The target is an anti-sigma factor antagonist from Bacillota, possibly a single domain of it, with the sequence: MEQNMEEYAIIDNYLCIKMPQEVDHHGAAGIRECADRLILDDKVKNIVFDFENTTFMDSSGLGIIIGRYRKISCFGGKVYAINTSERINRILKASGMSAIIEILA

The starting design is an 82-residue helical minibinder with the sequence: SETRRERERRMLERLIREAEWKIKMIKVVIKISRRILKRLKKQGGGNEEKIEELKKKIEALKKQRKEVKKKLKELKEELEKV

Here is the predicted structure of the unmutated complex.
Amino acid sequence: MEQNMEEYAIIDNYLCIKMPQEVDHHGAAGIRECADRLILDDKVKNIVFDFENTTFMDSSGLGIIIGRYRKISCFGGKVYAINTSERINRILKASGMSAIIEILA
Amino acid sequence: SETRRERERRMLERLIREAEWKIKMIKVVIKISRRILKRLKKQGGGNEEKIEELKKKIEALKKQRKEVKKKLKELKEELEKV
Repeated sequence: MEQNMEEYAIIDNYLCIKMPQEVDHHGAAGIRECADRLILDDKVKNIVFDFENTTFMDSSGLGIIIGRYRKISCFGGKVYAINTSERINRILKASGMSAIIEILA
Repeated sequence: SETRRERERRMLERLIREAEWKIKMIKVVIKISRRILKRLKKQGGGNEEKIEELKKKIEALKKQRKEVKKKLKELKEELEKV
């Protein structure tokens, strides 16, 4: 399936990912595959998830964050969430994600 | 023609989305850079050169952000004419 690379950018050692409006089972699979490929770039050490357009996230979305954290933490990297809405903030905090991701609301 | 106007509208909308994404990217990078700067300052001596380099990078990003914001405004005004 063709990937839309306009939703991804690597700056310095940060992989920035533009998250979709709904981060669910349908949205998660493509992100998982593309992010895993991009993480293999030897310059990528950290990940930034941009939730500006995101209004909904379920367990599939949380799985993306956890999986990418596990992969990038092997290199001592950090995971950031930026532009989170109040709802997404509550989801991230209630699921315990504050322990593995820095939330920059 | 209607078709030509539709193509122009789609092009402007794409350029606007690209500019908006770029502004967000600059904002994110500035935020992360400021966190690194704070950490370097807390670690104390030996980081003065890195601190100065990071400050200059942040100022350049701020200037670029202003330029992209100006372009974004121009794109939006052009779209309103279509």

The site lies mainly on the target's strands, which contribute Y8, A9, I11, Y14, C16, I17, K18, V48, D50, Y80, I82, E102 and L104, while loops add N4, E6, E7, D12, N13, E52 and N83. All structures and binding outcomes described here are predicted by computation, and none is measured. Each mutant makes one swap in the binder and is compared with the running best. At first this is the starting design, which cannot be placed reliably on the target.

## Mutant 1: K41Q

The swap K41Q, in the binder's first helix, leaves predicted binding unchanged. Glutamine removes a positive charge while keeping a long polar side chain. Neither version has a dependable position on the target, so there are no contacts to compare, and the starting design remains the running best.

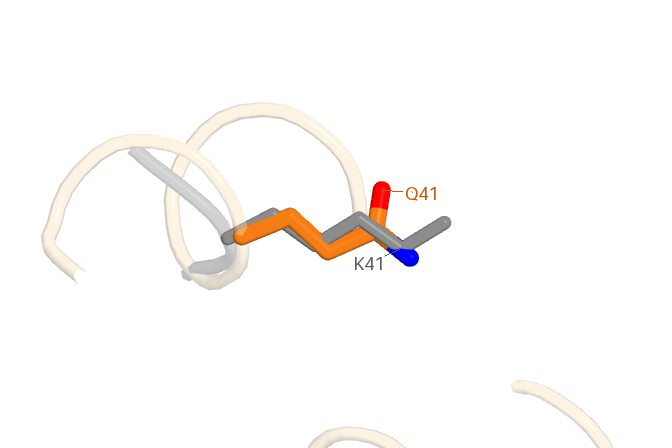
K41Q is shown with the old binder laid onto the new pose, the old side chain gray and the new one orange; target residues, blue in close-ups, are too distant to be drawn. Each close-up shows one of several predicted models, with close polar atoms joined by dashes; a bond that most other predictions lack is treated as absent in the text.

## Mutant 2: V28D

V28D, also in the first helix, is predicted to stabilize the complex greatly. The binder now adopts a well-defined pose, with D28 resting against target I82. That contact hardly explains the gain, since aspartate is no natural partner for isoleucine. One possibility is that a charge here narrows the helix's hydrophobic face and so favors one orientation. The swap is carried forward.

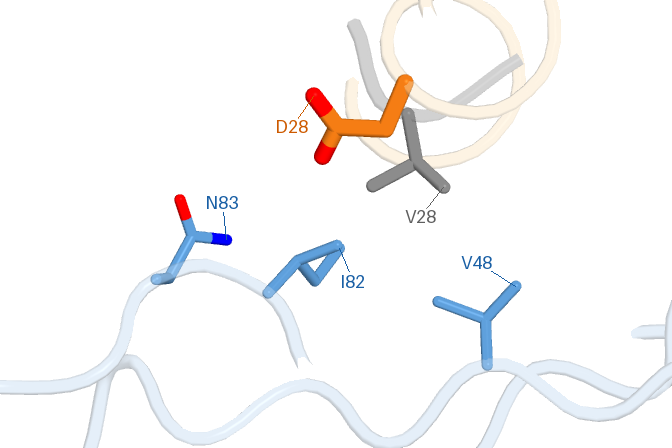
V28D is shown with target V48, I82 and N83.

## Mutant 3: I32V

With I32V, predicted affinity decreases sharply. Binder I32 nestles against target Y14, Y80 and L104, whereas the valine mutant has no reliable placement. Valine is only one carbon smaller, which suggests that this aromatic and aliphatic patch needs the full reach of isoleucine. I32 is retained.

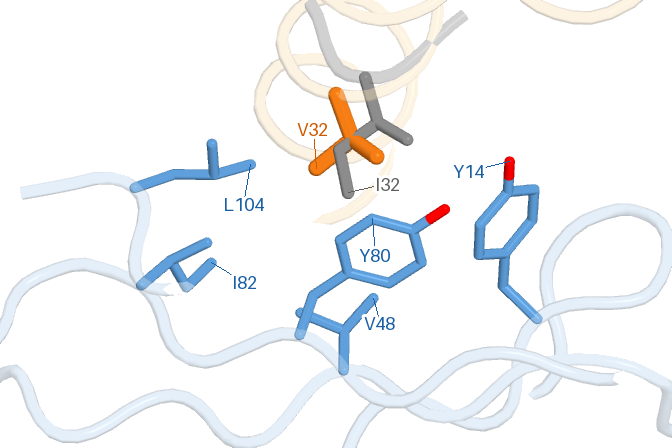
I32V is shown among target Y14, V48, Y80, I82 and L104.

## Mutant 4: R35W

The R35W mutant is predicted to bind worse. In the first helix, R35 forms a salt bridge with target E102 and leans on L104. Tryptophan lies against both and also reaches Y80, but it cannot pair with the charge, and contacts around target E6, A9 and I11 rearrange. The added nonpolar surface apparently fails to repay the lost salt bridge, and arginine stays.

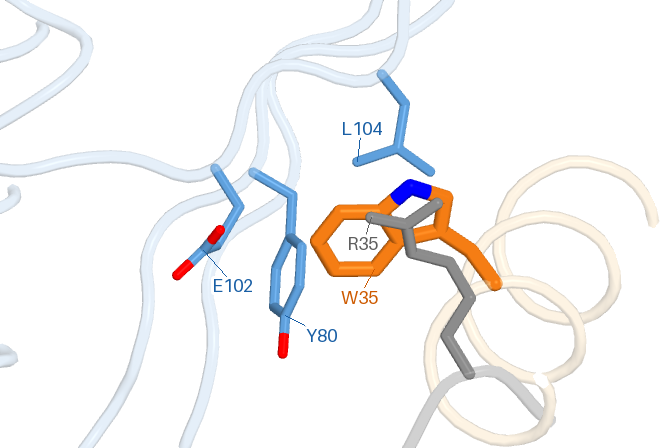
R35W is shown beside target Y80, E102 and L104.

## Mutant 5: E18A

Predicted binding is improved by E18A. Binder E18, in the first helix, lies against target E6, bringing negative charges close together. Alanine keeps the contact without the charge, so relief of repulsion is the likely cause, perhaps helped by alanine's preference for helices. The running best now carries V28D and E18A.

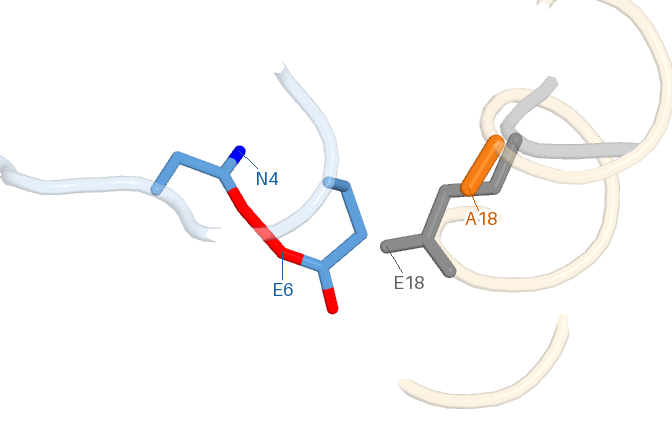
E18A is shown near target N4 and E6.

## Mutant 6: S33N

S33N makes no appreciable difference to predicted affinity. Binder S33 has no persistent partner on the target, while asparagine forms a hydrogen bond to target Y14, and binder K22 settles against A9 and I11. An exposed hydrogen bond may bring little because it replaces similar bonds to water. The swap is not kept.

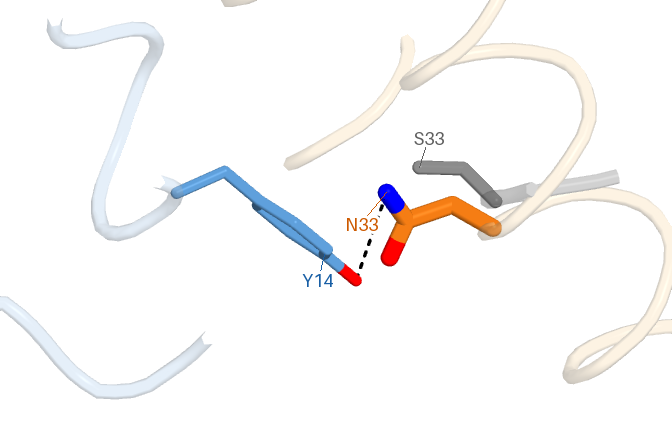
S33N is shown with target Y14.

## Mutant 7: R39K

The swap R39K is predicted neither to stabilize nor to destabilize the complex. Binder R39, a helical turn beyond R35, also forms a salt bridge with target E102, whereas the shorter lysine makes no lasting contact. This bridge seems dispensable, perhaps because R35 already pairs with the same carboxylate. The running best keeps R39.

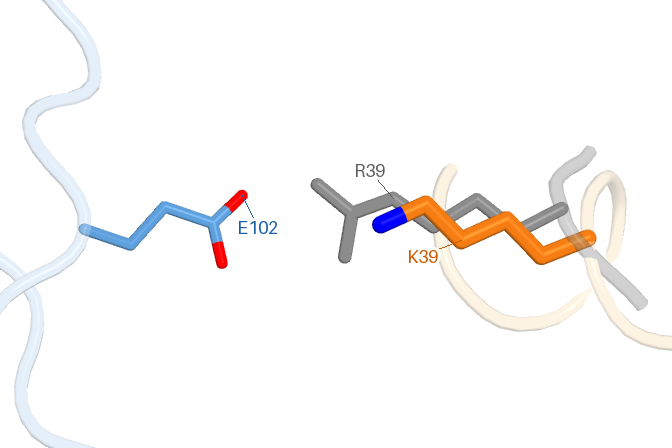
R39K is shown with target E102.

## Mutant 8: R35H

R35H brings a predicted loss of affinity. Histidine still touches target L104, but it offers E102 a hydrogen bond in place of the salt bridge. The pose also shifts, with binder R14 and A18 no longer lying against target E6 and W21 moving onto it. Histidine is shorter than arginine and mostly neutral, so this result and R35W both suggest a need for a long, positive side chain. R35 stays.

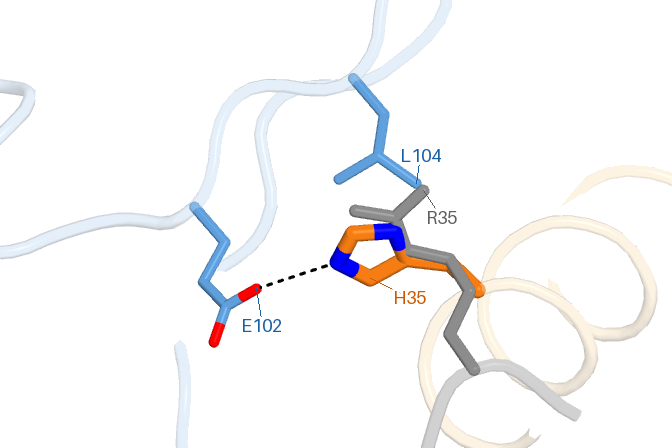
R35H is shown beside target E102 and L104.

## Mutant 9: I36Q

Predicted binding is reduced by I36Q. Binder I36, in the first helix, only grazes target Y14 and Y80, and glutamine keeps a faint contact with Y14 alone. Such marginal contacts explain little, although a polar amide may be poorly suited to the rim of the hydrophobic patch around binder I32. The swap is discarded.

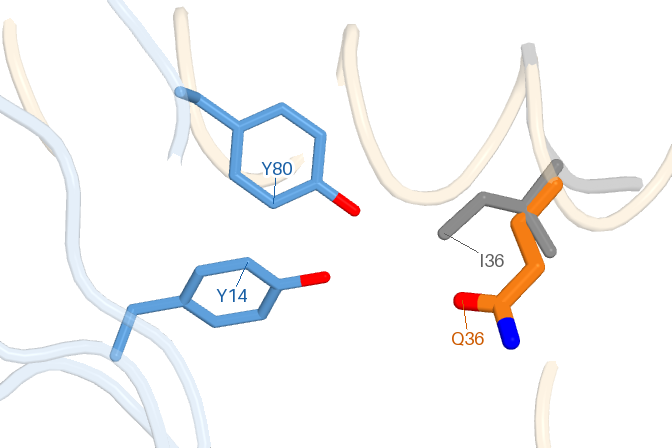
I36Q is shown near target Y14 and Y80.

## Mutant 10: W21M

W21M is predicted to destabilize the complex severely. From the first helix, W21 spreads across target E7, Y8, A9, C16, I17 and K18 and donates a hydrogen bond to D50. Methionine merely brushes E6 and K18, and binder R14 loses its salt bridge with E6. A thin, flexible chain seems unable to replace the broad indole ring, even though binder K22 and M25 find new contacts. W21 is retained.

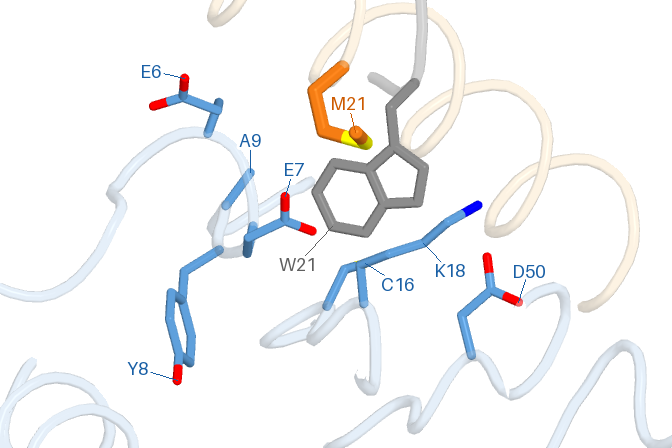
W21M is shown among target E6, E7, Y8, A9, C16, K18 and D50.

## Mutant 11: K22R

The K22R mutant is predicted to bind about as well as the running best. Binder K22 skims target A9 and I11, and arginine extends this light contact to Y8 and I10. Both side chains are long and positive, and neither forms a salt bridge with the target, which may be why they are interchangeable. Lysine stays.

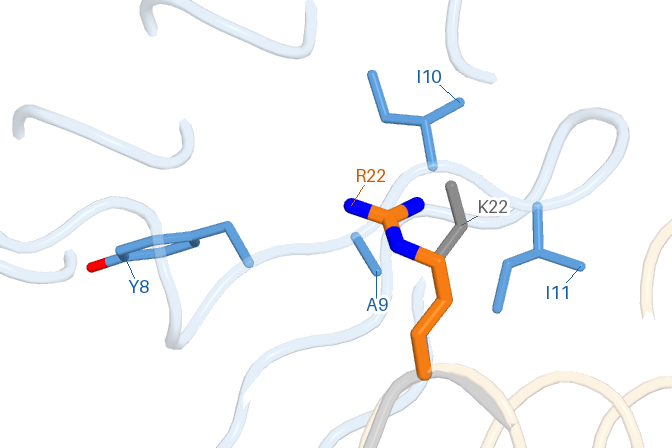
K22R is shown alongside target Y8, A9, I10 and I11.

## Mutant 12: W21Y

W21Y causes a large predicted loss in binding. Tyrosine preserves the contacts with target E7, Y8, A9 and K18 and the hydrogen bond to D50, and adds another to the K18 backbone. However, it no longer reaches C16 or I17, and the salt bridge to target E6 passes from binder R14 to R17. Methionine also misses C16 and I17, so the size and shape of the indole probably matter more than hydrogen bonding alone. The swap is dropped.

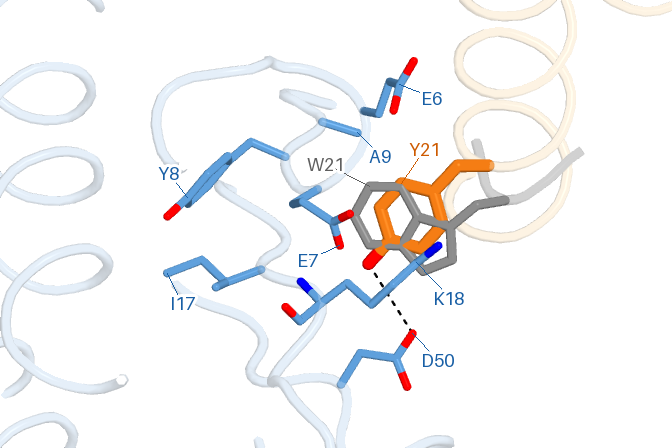
W21Y is shown among target E6, E7, Y8, A9, I17, K18 and D50.

## Mutant 13: I32A

Predicted affinity decreases steeply with I32A. The contacts of binder I32 with target Y14, Y80 and L104 give way to a complex with no trustworthy arrangement. As with valine, the likely cause is too little hydrophobic bulk to cover this patch, and isoleucine remains in place.

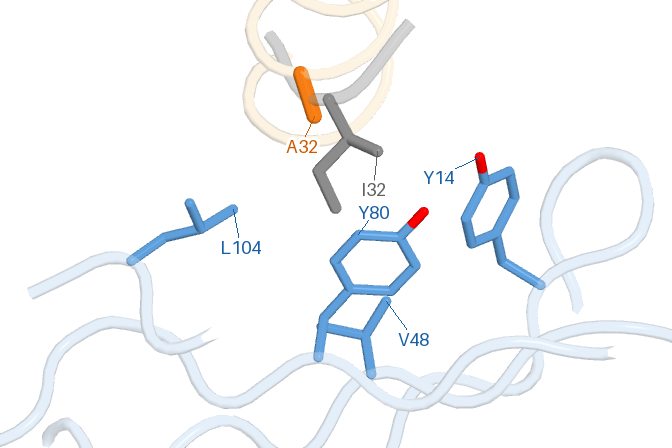
I32A is shown with the mutant laid onto the earlier design's pose, near target Y14, V48, Y80 and L104.

## Mutant 14: I36V

After the swap I36V, predicted binding is essentially unchanged. Valine gives up the glancing contacts of isoleucine with target Y14 and Y80, so these appear to contribute little. The predicted loss with glutamine therefore more plausibly reflects its polarity than a missing contact. The running best keeps I36.

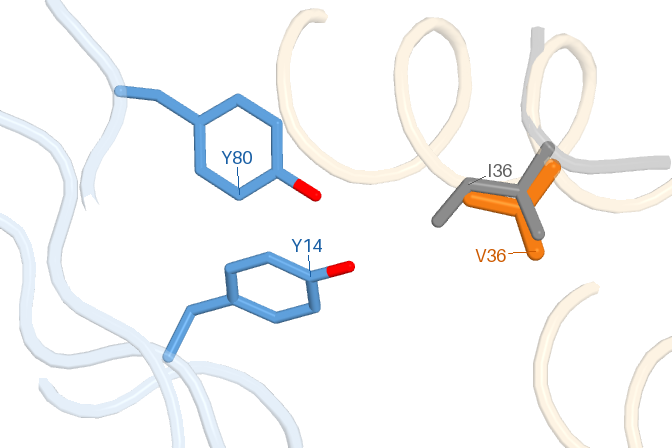
I36V is shown near target Y14 and Y80.

## Mutant 15: Q64E

Q64E, in the binder's second helix, yields neither a predicted gain nor a loss. Glutamine and glutamate are similar in shape, and each only just reaches target I11, so the new charge can probably stay in water. Elsewhere, binder K22 gains contact with I11 and R14 lies less closely against E6. The swap is not carried forward.

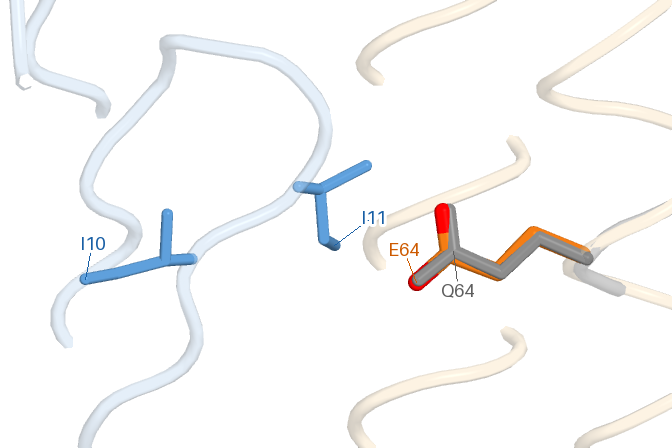
Q64E is shown with target I10 and I11.

## Mutant 16: V29F

The V29F mutant is predicted to bind much worse. In the first helix, V29 fits against target I11 and Y14. Phenylalanine keeps both and adds C16, and new contacts appear around target A9 to I11. Yet binder M25 parts from target D50, D28 from I82, and I32 from Y14. The bulky ring seems to wedge its neighbors off the surface, and valine is retained.

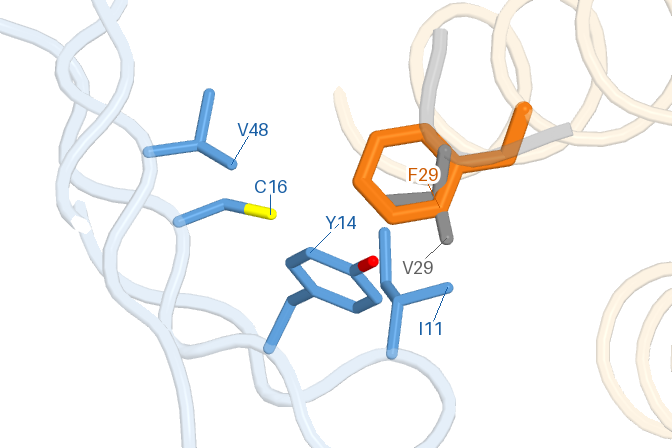
V29F is shown among target I11, Y14, C16 and V48.

## Mutant 17: I32V

I32V, now made in a running best that includes E18A, again greatly reduces predicted binding. This time the mutant has a defined pose, in which valine touches target Y14 and Y80 but lacks isoleucine's contact with L104. This supports the inference that position 32 must span the whole patch. The swap is rejected.

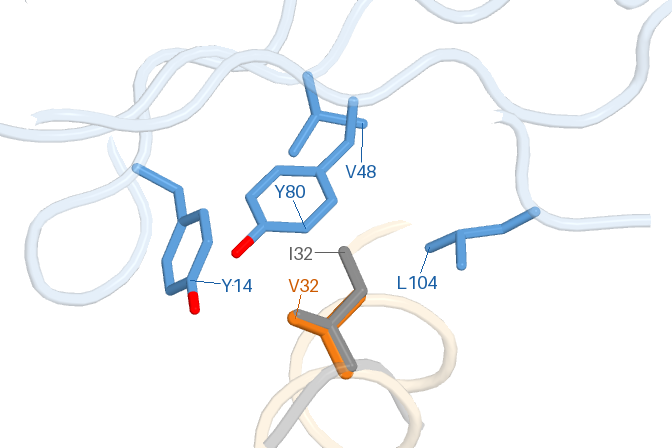
I32V is shown with target Y14, V48, Y80 and L104.

## The final design and what the target favors

The overall best design carries V28D and E18A, has a confidently modelled interface, and is predicted to bind far better than the start. Its sequence is: SETRRERERRMLERLIRAAEWKIKMIKDVIKISRRILKRLKKQGGGNEEKIEELKKKIEALKKQRKEVKKKLKELKEELEKV

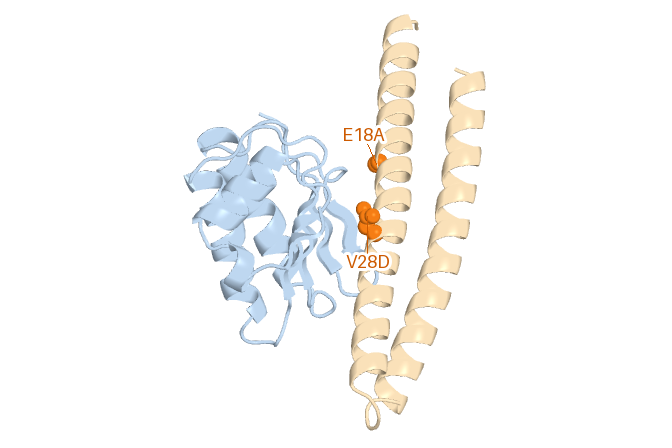
The whole final complex is shown with the target pale blue, the binder pale orange and the side chains changed by E18A and V28D as orange spheres.

The predictions favor a binder that lays one helix across the target's strands with closely fitted hydrophobic side chains. Position 21 calls for tryptophan, which reaches target C16 and I17 while hydrogen bonding to D50; neither methionine nor tyrosine substitutes. Position 32 favors isoleucine over smaller residues against Y14, Y80 and L104, whereas position 29 favors compact valine over phenylalanine against I11 and Y14. Binder M25 and I26 complete this face, although neither is tested. At position 28, aspartate is strongly preferred to valine, for reasons the contacts leave unclear.

Around this center the target is acidic, and the predictions favor arginine at position 35 to pair with E102, and a small neutral residue at position 18 beside E6. Further, untested salt bridges join binder R14 to target E6, K24 to D50 and E52, and K57 to D12. Binder positions 22, 33, 39 and 64 tolerate the similar residues tried, and position 36 accepts isoleucine or valine. The changes to avoid, on these predictions, are shrinking the anchors at 21 and 32, crowding 29, removing the positive charge at 35, putting a polar amide at 36, and setting a negative charge against target E6.